Researcher: The site I want to cover on this target, a bacterial PfkB domain protein, poses a mixed chemical problem. Greasy helical surface lies beside both basic and acidic side chains, so a binder has to bury apolar area while giving each charge a suitable partner. The target and the starting minibinder are these.

Target: MPATEILCVGEVVWDALPAGLFLGGAPFNVACHLAAAGLPVSLVSRVGRDHLGDEAVRRAAWYGVHTDLVQRDDTLPTGLVRVTVDAAGAPSYEIVDPAAWDAIAPTPELLRRAADARAIVFGSLAQRRETSRRTIERLGSADAVRVFDANLRPPHDDAEVVRASLARASVAKLTEAELRRVAEWFRLPDESAARTAAAIAETFGCRVVCVTRGSEGAGLWHDGRWTEHPGFEVEVRDTVGTGDAFLAVLLAGLLRGGADDRTLLRHANLAGAYVATQAGAVPADQPAAAGTAAAAEPRRRPPRPASAAVAEPRAARRAPRAARRDTRWVSHPTKDVLDLVSRGA

Starting binder: GEEDIKDLILYLMTYYFNQRKGMDVPIFGPMSEEELKKAFKKLSVEEFVELIEELIEQARKFVNITEEDREIAIEMLKELVYMYFEVKEEMEEE

Modelled complex:
């Protein structure tokens, strides 16, 4: 039975920040992380016939995400989120409504691919309007793992959409804040994350309910058992996309099978922590020259955010390096590298 | 603990290698020993040194590392060094 791919369904948006435009959207980010992990993944979305739509498709493809299920809209624009920050540093978000991803259509090809998919990842935001909501409701099969990422975005959050989504999900992922919101909406026990997660699983039929706590880690309700992992503290550069990286790795581990729940959480927390140390929602490129690039033409990489300066080029510091041409490696290669490890520590 | 730090190093390697063309297998989470050996066969000594330097740089971004955790990371990195050169020696004998 190998199902062939994972479908990530929903919004593709450009975040309009003071620093510039940054491509995002939870299903887009999850797809990019799954592709970076080497999994076969397709983005299911809709963009406008405009430059932002073209660029979004190009960047998805650059990450290795399959884009043949990204639809084009003749009238609605590619998604945009305007983000403003007040004097106190609090962000204010306006998600343009409607956008092309509100009109995802249930094409015969999409429905056929969804029937064979290994997993389908979806959230609440793309269900804010009827057209995409009804399309998303039609995606899946008895064999597909349906992954609901609550991803609440007021004022586009709707209790009935979330109720229906949880009822269809086998895996649900919520932040602590989202968990409290859901408990309030549906009058669930709220003494602890474990109790609320169990109540969600019992009420809606989820096999897995994951609750993320940011820098404090995560908990996982899985088939009647609650497991926690404290996560990792990191020097934070950018928290955008950390939850999406977490979800991608959690899903990959669940699909592979064999790992216990603490290991699943550890790996997902590592992914989120790593992304938090990077600029942007998806890890920056490494140079293509190491190990594998000699015979292949490298793919183009997305633009880096305008935020942090990279390390200075080594040219300014390097005149004796050519003269030192790795004499350390010639004399005692193993020892020279072991010395590097010791010094770097 | 110990599993956390070892998986951290291996996970950092997953990101390092997945950003590169020519990987023979998809990598989901921390790299397995088999995946490591395949990747190491493709690296020159210079490229392996660059990998180690990158791992150290990225690992330092994880704060609140205890002295015990740092010792675990150093030992893991040393094990990777021994594995790399063992793989290269095996290739010369084939």

Modeller: The starting binder meets that surface with three helices and a loop. On its first helix, E3, D4 and D7 face the target's R266, while L8, Y11 and L12 lie against the target's L270, A271 and Y274. The binder's F62 loop and its last two helices cover the rest. Bear in mind that the structures and the changes in binding all come from a structure prediction model; nothing here is measured.

Researcher: Take two mutations in the last helix together: R to L at position 70 and V to Y at position 81. Do they strengthen how the binder holds onto the target?

Modeller: No, predicted binding gets weaker, and the parent sequence stays as it is. Before the change, R70's side chain hydrogen-bonds to the backbone of the target's A345, and V81 packs against the target's V337 and L338. The double mutant's placement is too uncertain to read contacts from, so I can't say which mutation does the harm, or how.

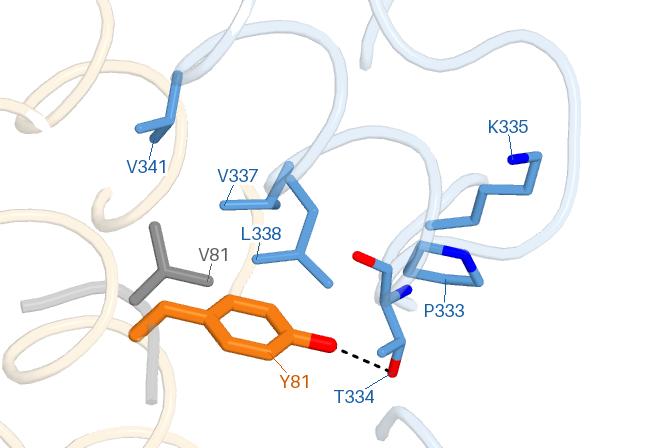
Close-up of V81Y, with the old side chain gray, the new one orange and target residues blue, including V337, L338 and V341. The close-ups each come from a single predicted structure, whose polar contacts are dashed; the discussion ignores those that don't recur across predictions.

Researcher: Now the first helix, where Y15 packs on the target's Y274 and P283. True or false: Y to R at position 15 makes the binder a weaker binder of the target?

Modeller: False; it is predicted to become a much stronger one, and R15 joins the parent sequence. The arginine still packs on the target's Y274 and adds a salt bridge with its D285. A likely reason is that a positive charge suits this acidic spot better than a neutral ring does. The pose also shifts, bringing the binder's N18 against P287 and its Q19 against D285.

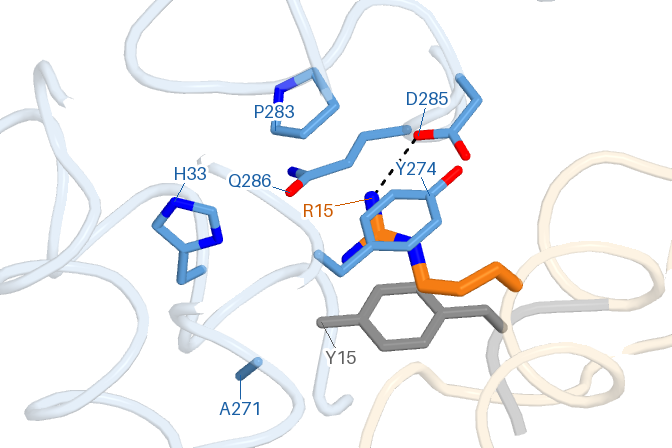
Close-up of Y15R beside the target's H33, Y274, P283 and D285.

Researcher: E53, on the third helix, touches the target's L340. Would ordering E to M at position 53 give me a better binder than I have now?

Modeller: No, a worse binder, by prediction, so E53 stays. Methionine packs on the same L340 that glutamate did. An apolar side chain beside a leucine sounds sensible, but the contacts don't explain the loss.

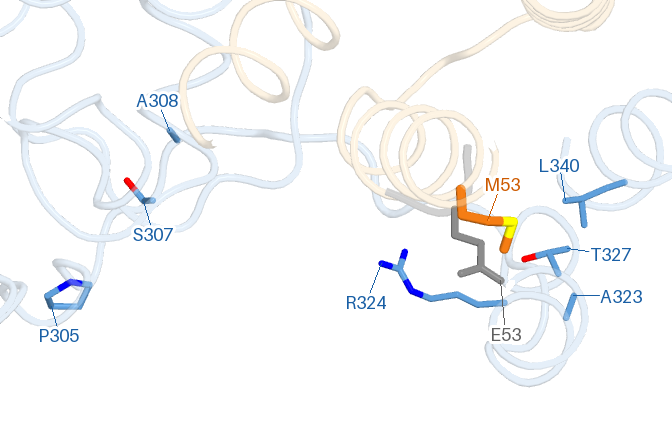
Close-up of E53M near the target's L340, T327 and R324.

Researcher: E50 is on the same helix but has no steady contact with the target. Does E to R at position 50 favour binding or disfavour it?

Modeller: It disfavours it strongly in the prediction, and the parent sequence is unchanged. R50 finds no steady partner either. The pose shifts, and the binder's 26–28 loop loses P26's packing on the target's A37 and I27's backbone-to-backbone hydrogen bond with A36. Reversing the charge may matter, but no direct contact shows how.

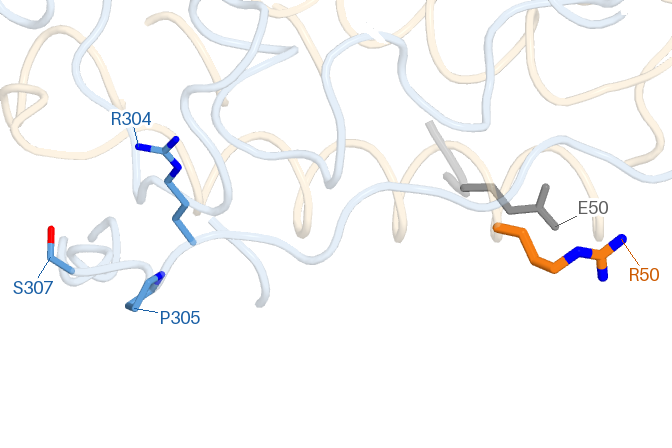
Close-up of E50R near the target's R304, P305 and S307.

Researcher: Next, a pair: K to S at position 61, at the end of the third helix, and I to Y at position 74, on the last one. Do they strengthen the binder's hold?

Modeller: No, predicted binding gets weaker, and neither is kept. S61 retains K61's contacts, a backbone-to-backbone hydrogen bond with the target's E235 and packing on T277. I74 touches only A345, whereas Y74 also reaches V341 and S342 and hydrogen-bonds to S342. Meanwhile, R70 loses its bond to A345's backbone. The extra contacts don't bring a gain, and the pair can't be separated.

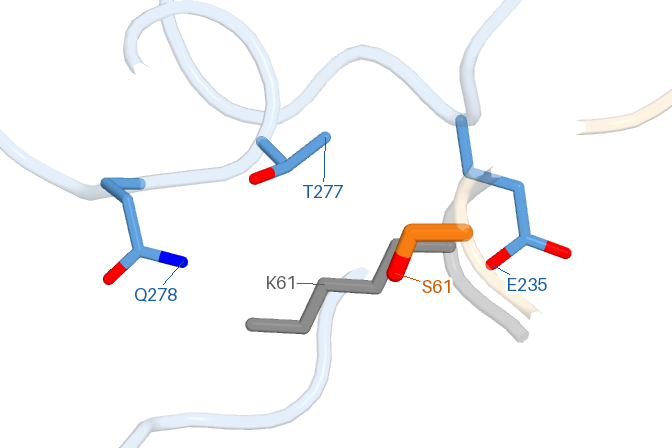
Close-up of K61S near the target's E235, T277 and Q278.

Researcher: F62 sits in the loop after the third helix, packed on the target's F232, V234 and A273. True or false: F to L at position 62 makes the binder a weaker binder?

Modeller: True, it becomes weaker in the prediction, so F62 remains. Leucine makes only slight contact with the target's E233 and V234, losing F232 and A273. The probable reason is size: leucine is smaller and has no aromatic ring to lay on this greasy patch. Elsewhere, I27 gains contacts with A37 and R256, but D7 no longer packs on R266.

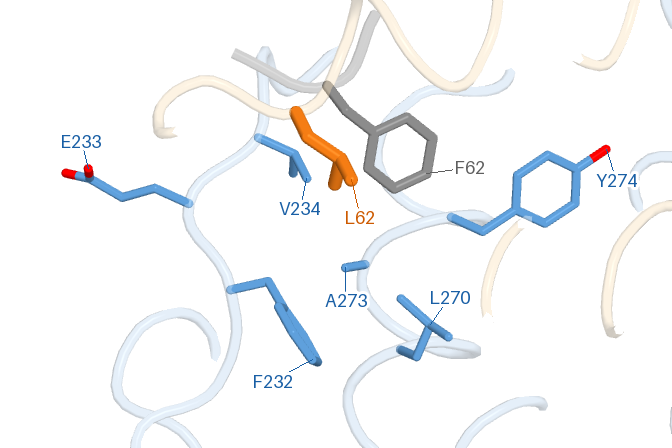
Close-up of F62L among the target's F232, V234, L270 and A273.

Researcher: Consider V to K at position 49, on the third helix, with I to V at position 74, on the last. Would ordering that pair give me a better binder?

Modeller: Yes, a better binder, by prediction, and both mutations enter the parent sequence. V49 packs on the target's W329; K49 packs on V337 instead. V74 keeps the contact with A345 that I74 had. R70's bond to A345's backbone is lost, evidently without spoiling the result. Since the two arrive together, neither can take the credit alone.

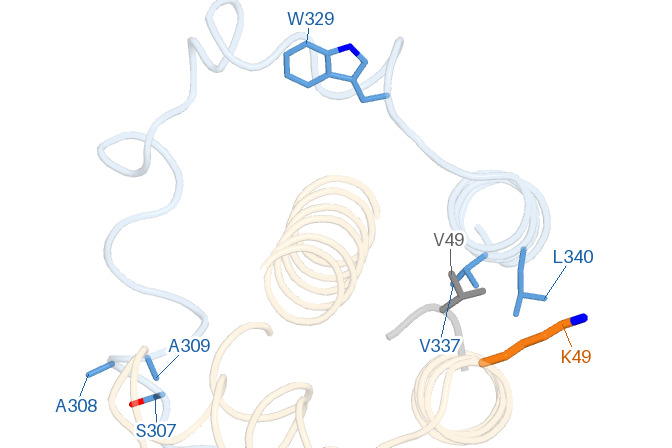
Close-up of V49K near the target's W329, V337 and L340.

Researcher: R20, on the first helix, has no steady target contact in this parent sequence. Does R to K at position 20 favour binding or disfavour it?

Modeller: It disfavours it, according to the prediction, and R20 stays. The charge is the same and K20 also touches nothing steadily. The pose shifts: P26 leaves A37, I27 packs there instead, and I27's backbone bond with A36 disappears. Those changes accompany the loss, but nothing at position 20 itself explains it.

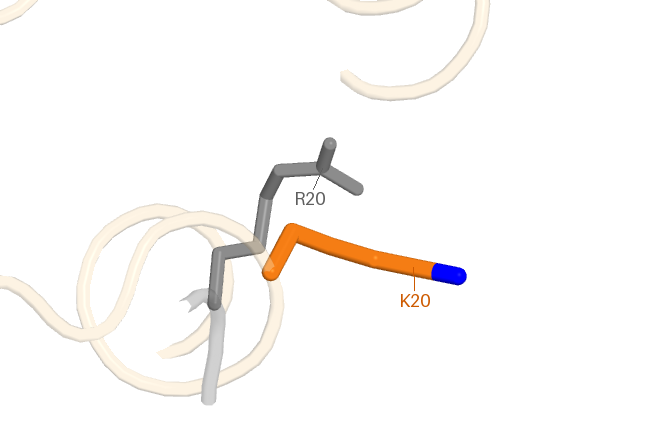
Close-up of R20K, with no target residue close enough to be drawn.

Researcher: Q58, on the third helix, packs on the target's Y274 and hydrogen-bonds to its Q278. Does Q to V at position 58 strengthen the hold?

Modeller: Yes, it strengthens predicted binding, and V58 is carried forward. Valine gives up the bond to Q278 but still packs on Y274. Perhaps an apolar side chain simply suits that aromatic neighbour better. The pose shifts too: R15 gains a hydrogen bond to the target's H33, and D4 trades a hydrogen bond to H229 for a salt bridge with R266.

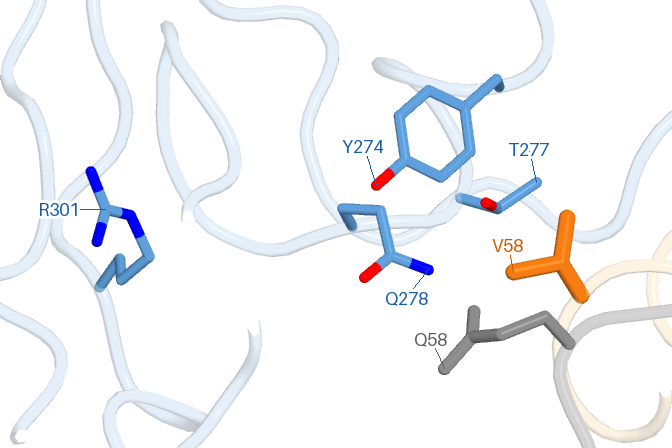
Close-up of Q58V near the target's Y274, T277 and Q278.

Researcher: In the loop, N64 hydrogen-bonds to the target's E233. True or false: N to S at position 64 makes the binder a weaker binder?

Modeller: False; its predicted binding barely shifts, and the parent sequence keeps N64. Serine loses the hydrogen bond and only grazes E233. That suggests the bond adds little to the predicted hold.

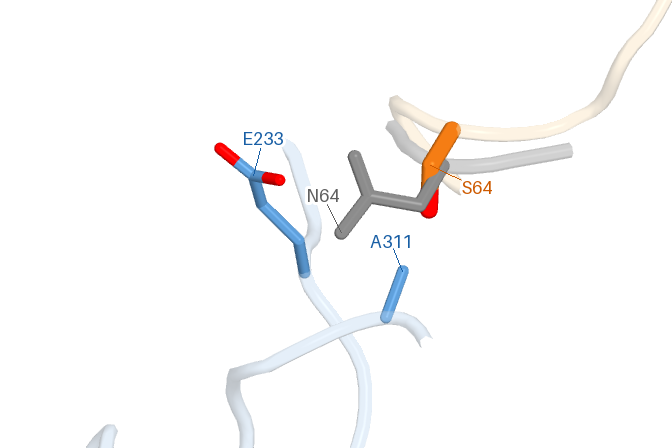
Close-up of N64S near the target's E233 and A311.

Researcher: F28 is in the loop after the first helix, against the target's V249, H267 and L270. Would ordering F to Y at position 28 give me a better binder?

Modeller: No, a much worse binder, by prediction, so F28 stays. Tyrosine keeps H267 and L270 but loses V249. The ring is still there, so the likely trouble is the added polar hydroxyl in a largely greasy setting. D7 gains packing on H267, which doesn't rescue the result.

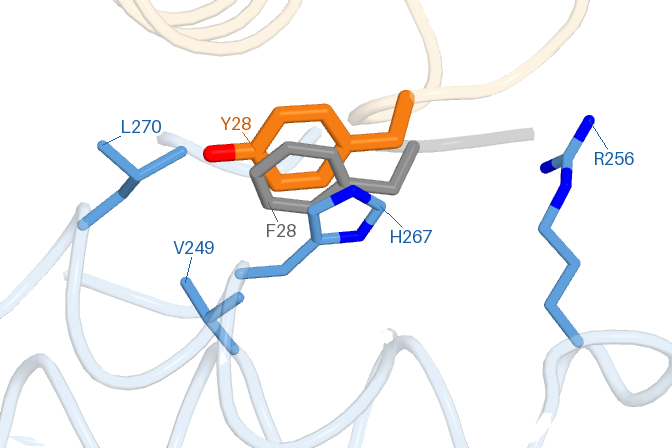
Close-up of F28Y among the target's V249, R256, H267 and L270.

Researcher: E47 and E54, both on the third helix, have no steady target contacts. Do E to Q at position 47 and E to R at position 54, made together, favour binding or disfavour it?

Modeller: They disfavour it in the prediction, and neither is adopted. Q47 still touches nothing steadily. R54 hydrogen-bonds to the target's Y274, Q278 and A284 backbone, and packs on P287. R15 regains its salt bridge with D285, while Q19 loses A36 and the backbone of P283. So a richer set of contacts comes with a worse prediction, and the contacts don't say why or which mutation is to blame.

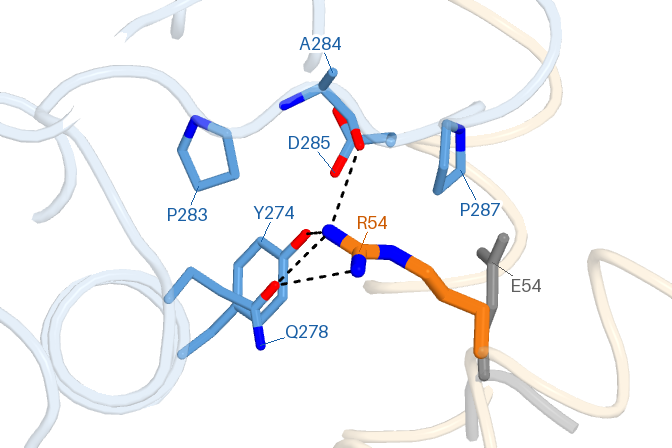
Close-up of E54R near the target's Y274, Q278, A284 and P287.

Researcher: Then position 47 alone. Does E to Y there strengthen the hold?

Modeller: No, predicted binding gets much weaker, and E47 stays. Y47, like E47, has no steady target contact. The pose shifts and D7 gains packing on H267, but neither observation explains so large a loss.

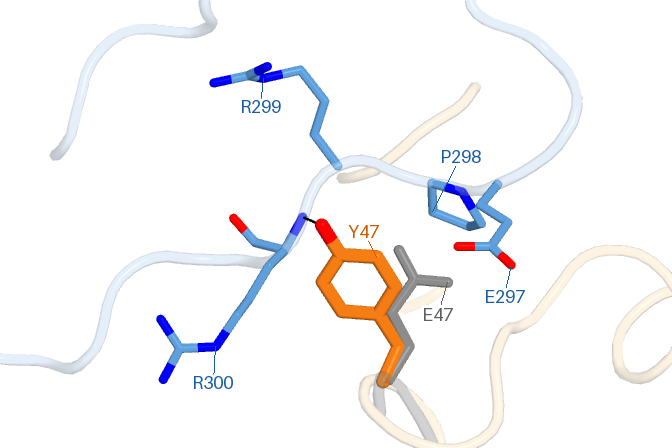
Close-up of E47Y, with the old binder laid onto the new pose, near the target's E297, P298, R299 and R300.

Researcher: Return to position 20, since R20 now forms a salt bridge with the target's D285. True or false: R to K makes this parent sequence a weaker binder?

Modeller: False; its predicted binding barely shifts, and R20 is kept. K20 loses the salt bridge, and the binder's Y82 no longer packs on T334. The same mutation hurt the earlier parent sequence, where R20 had no partner, so its effect doesn't follow this contact.

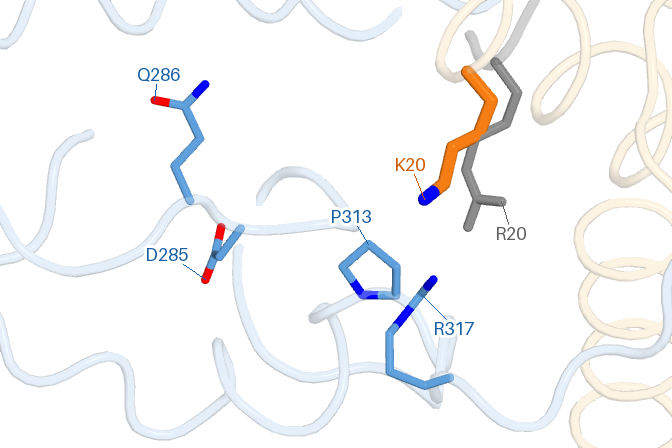
Close-up of R20K near the target's D285, Q286, P313 and R317.

Researcher: Which sequence stands as the overall best?

Modeller: The parent sequence holding Y15R, V49K, Q58V and I74V, predicted to bind far better than the starting binder. In its final pose, R15 bonds to H33 and the backbone of P283, R20 pairs with D285, and K49 pairs with D336.

Final binder: GEEDIKDLILYLMTRYFNQRKGMDVPIFGPMSEEELKKAFKKLSVEEFKELIEELIEVARKFVNITEEDREIAVEMLKELVYMYFEVKEEMEEE

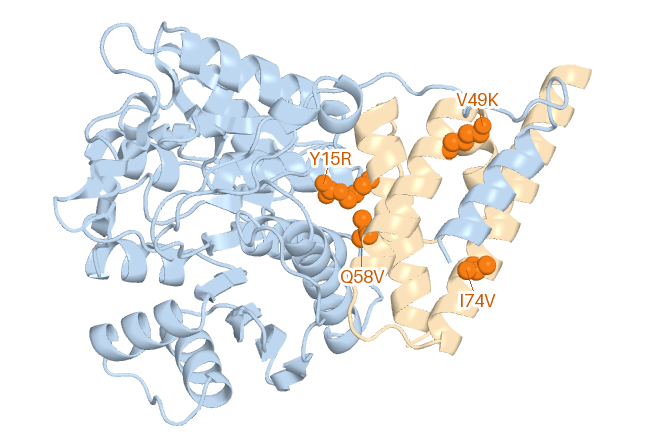
The whole final complex, target pale blue and binder pale orange, with the side chains that differ from the start as orange spheres.

Researcher: So what does this target want from a binder?

Modeller: The predictions favor large, purely apolar aromatics at 28 and 62: F28 against V249, H267 and L270, and F62 against F232, V234, L270 and A273. Avoid adding a hydroxyl at 28 or shrinking 62 to leucine. At 15, they favor arginine, which can pack on Y274 and reach polar or acidic neighbours. At 58, they favor a compact apolar side chain against Y274.

Lysine at 49 with valine at 74 is favored as a pair; their separate worth is unknown. On the third helix, keep the glutamates at 50 and 53, and avoid tyrosine at 47, even though the contacts don't show why. Position 64 tolerates serine, while lysine at 20 depends on the parent sequence. The acidic E3, D4 and D7 suit the basic R266 on paper, but no mutation tests them. Above all, don't judge a mutation by new contacts alone: tyrosine at 74 and arginine at 54 both gain them, in pairs that are predicted to bind worse.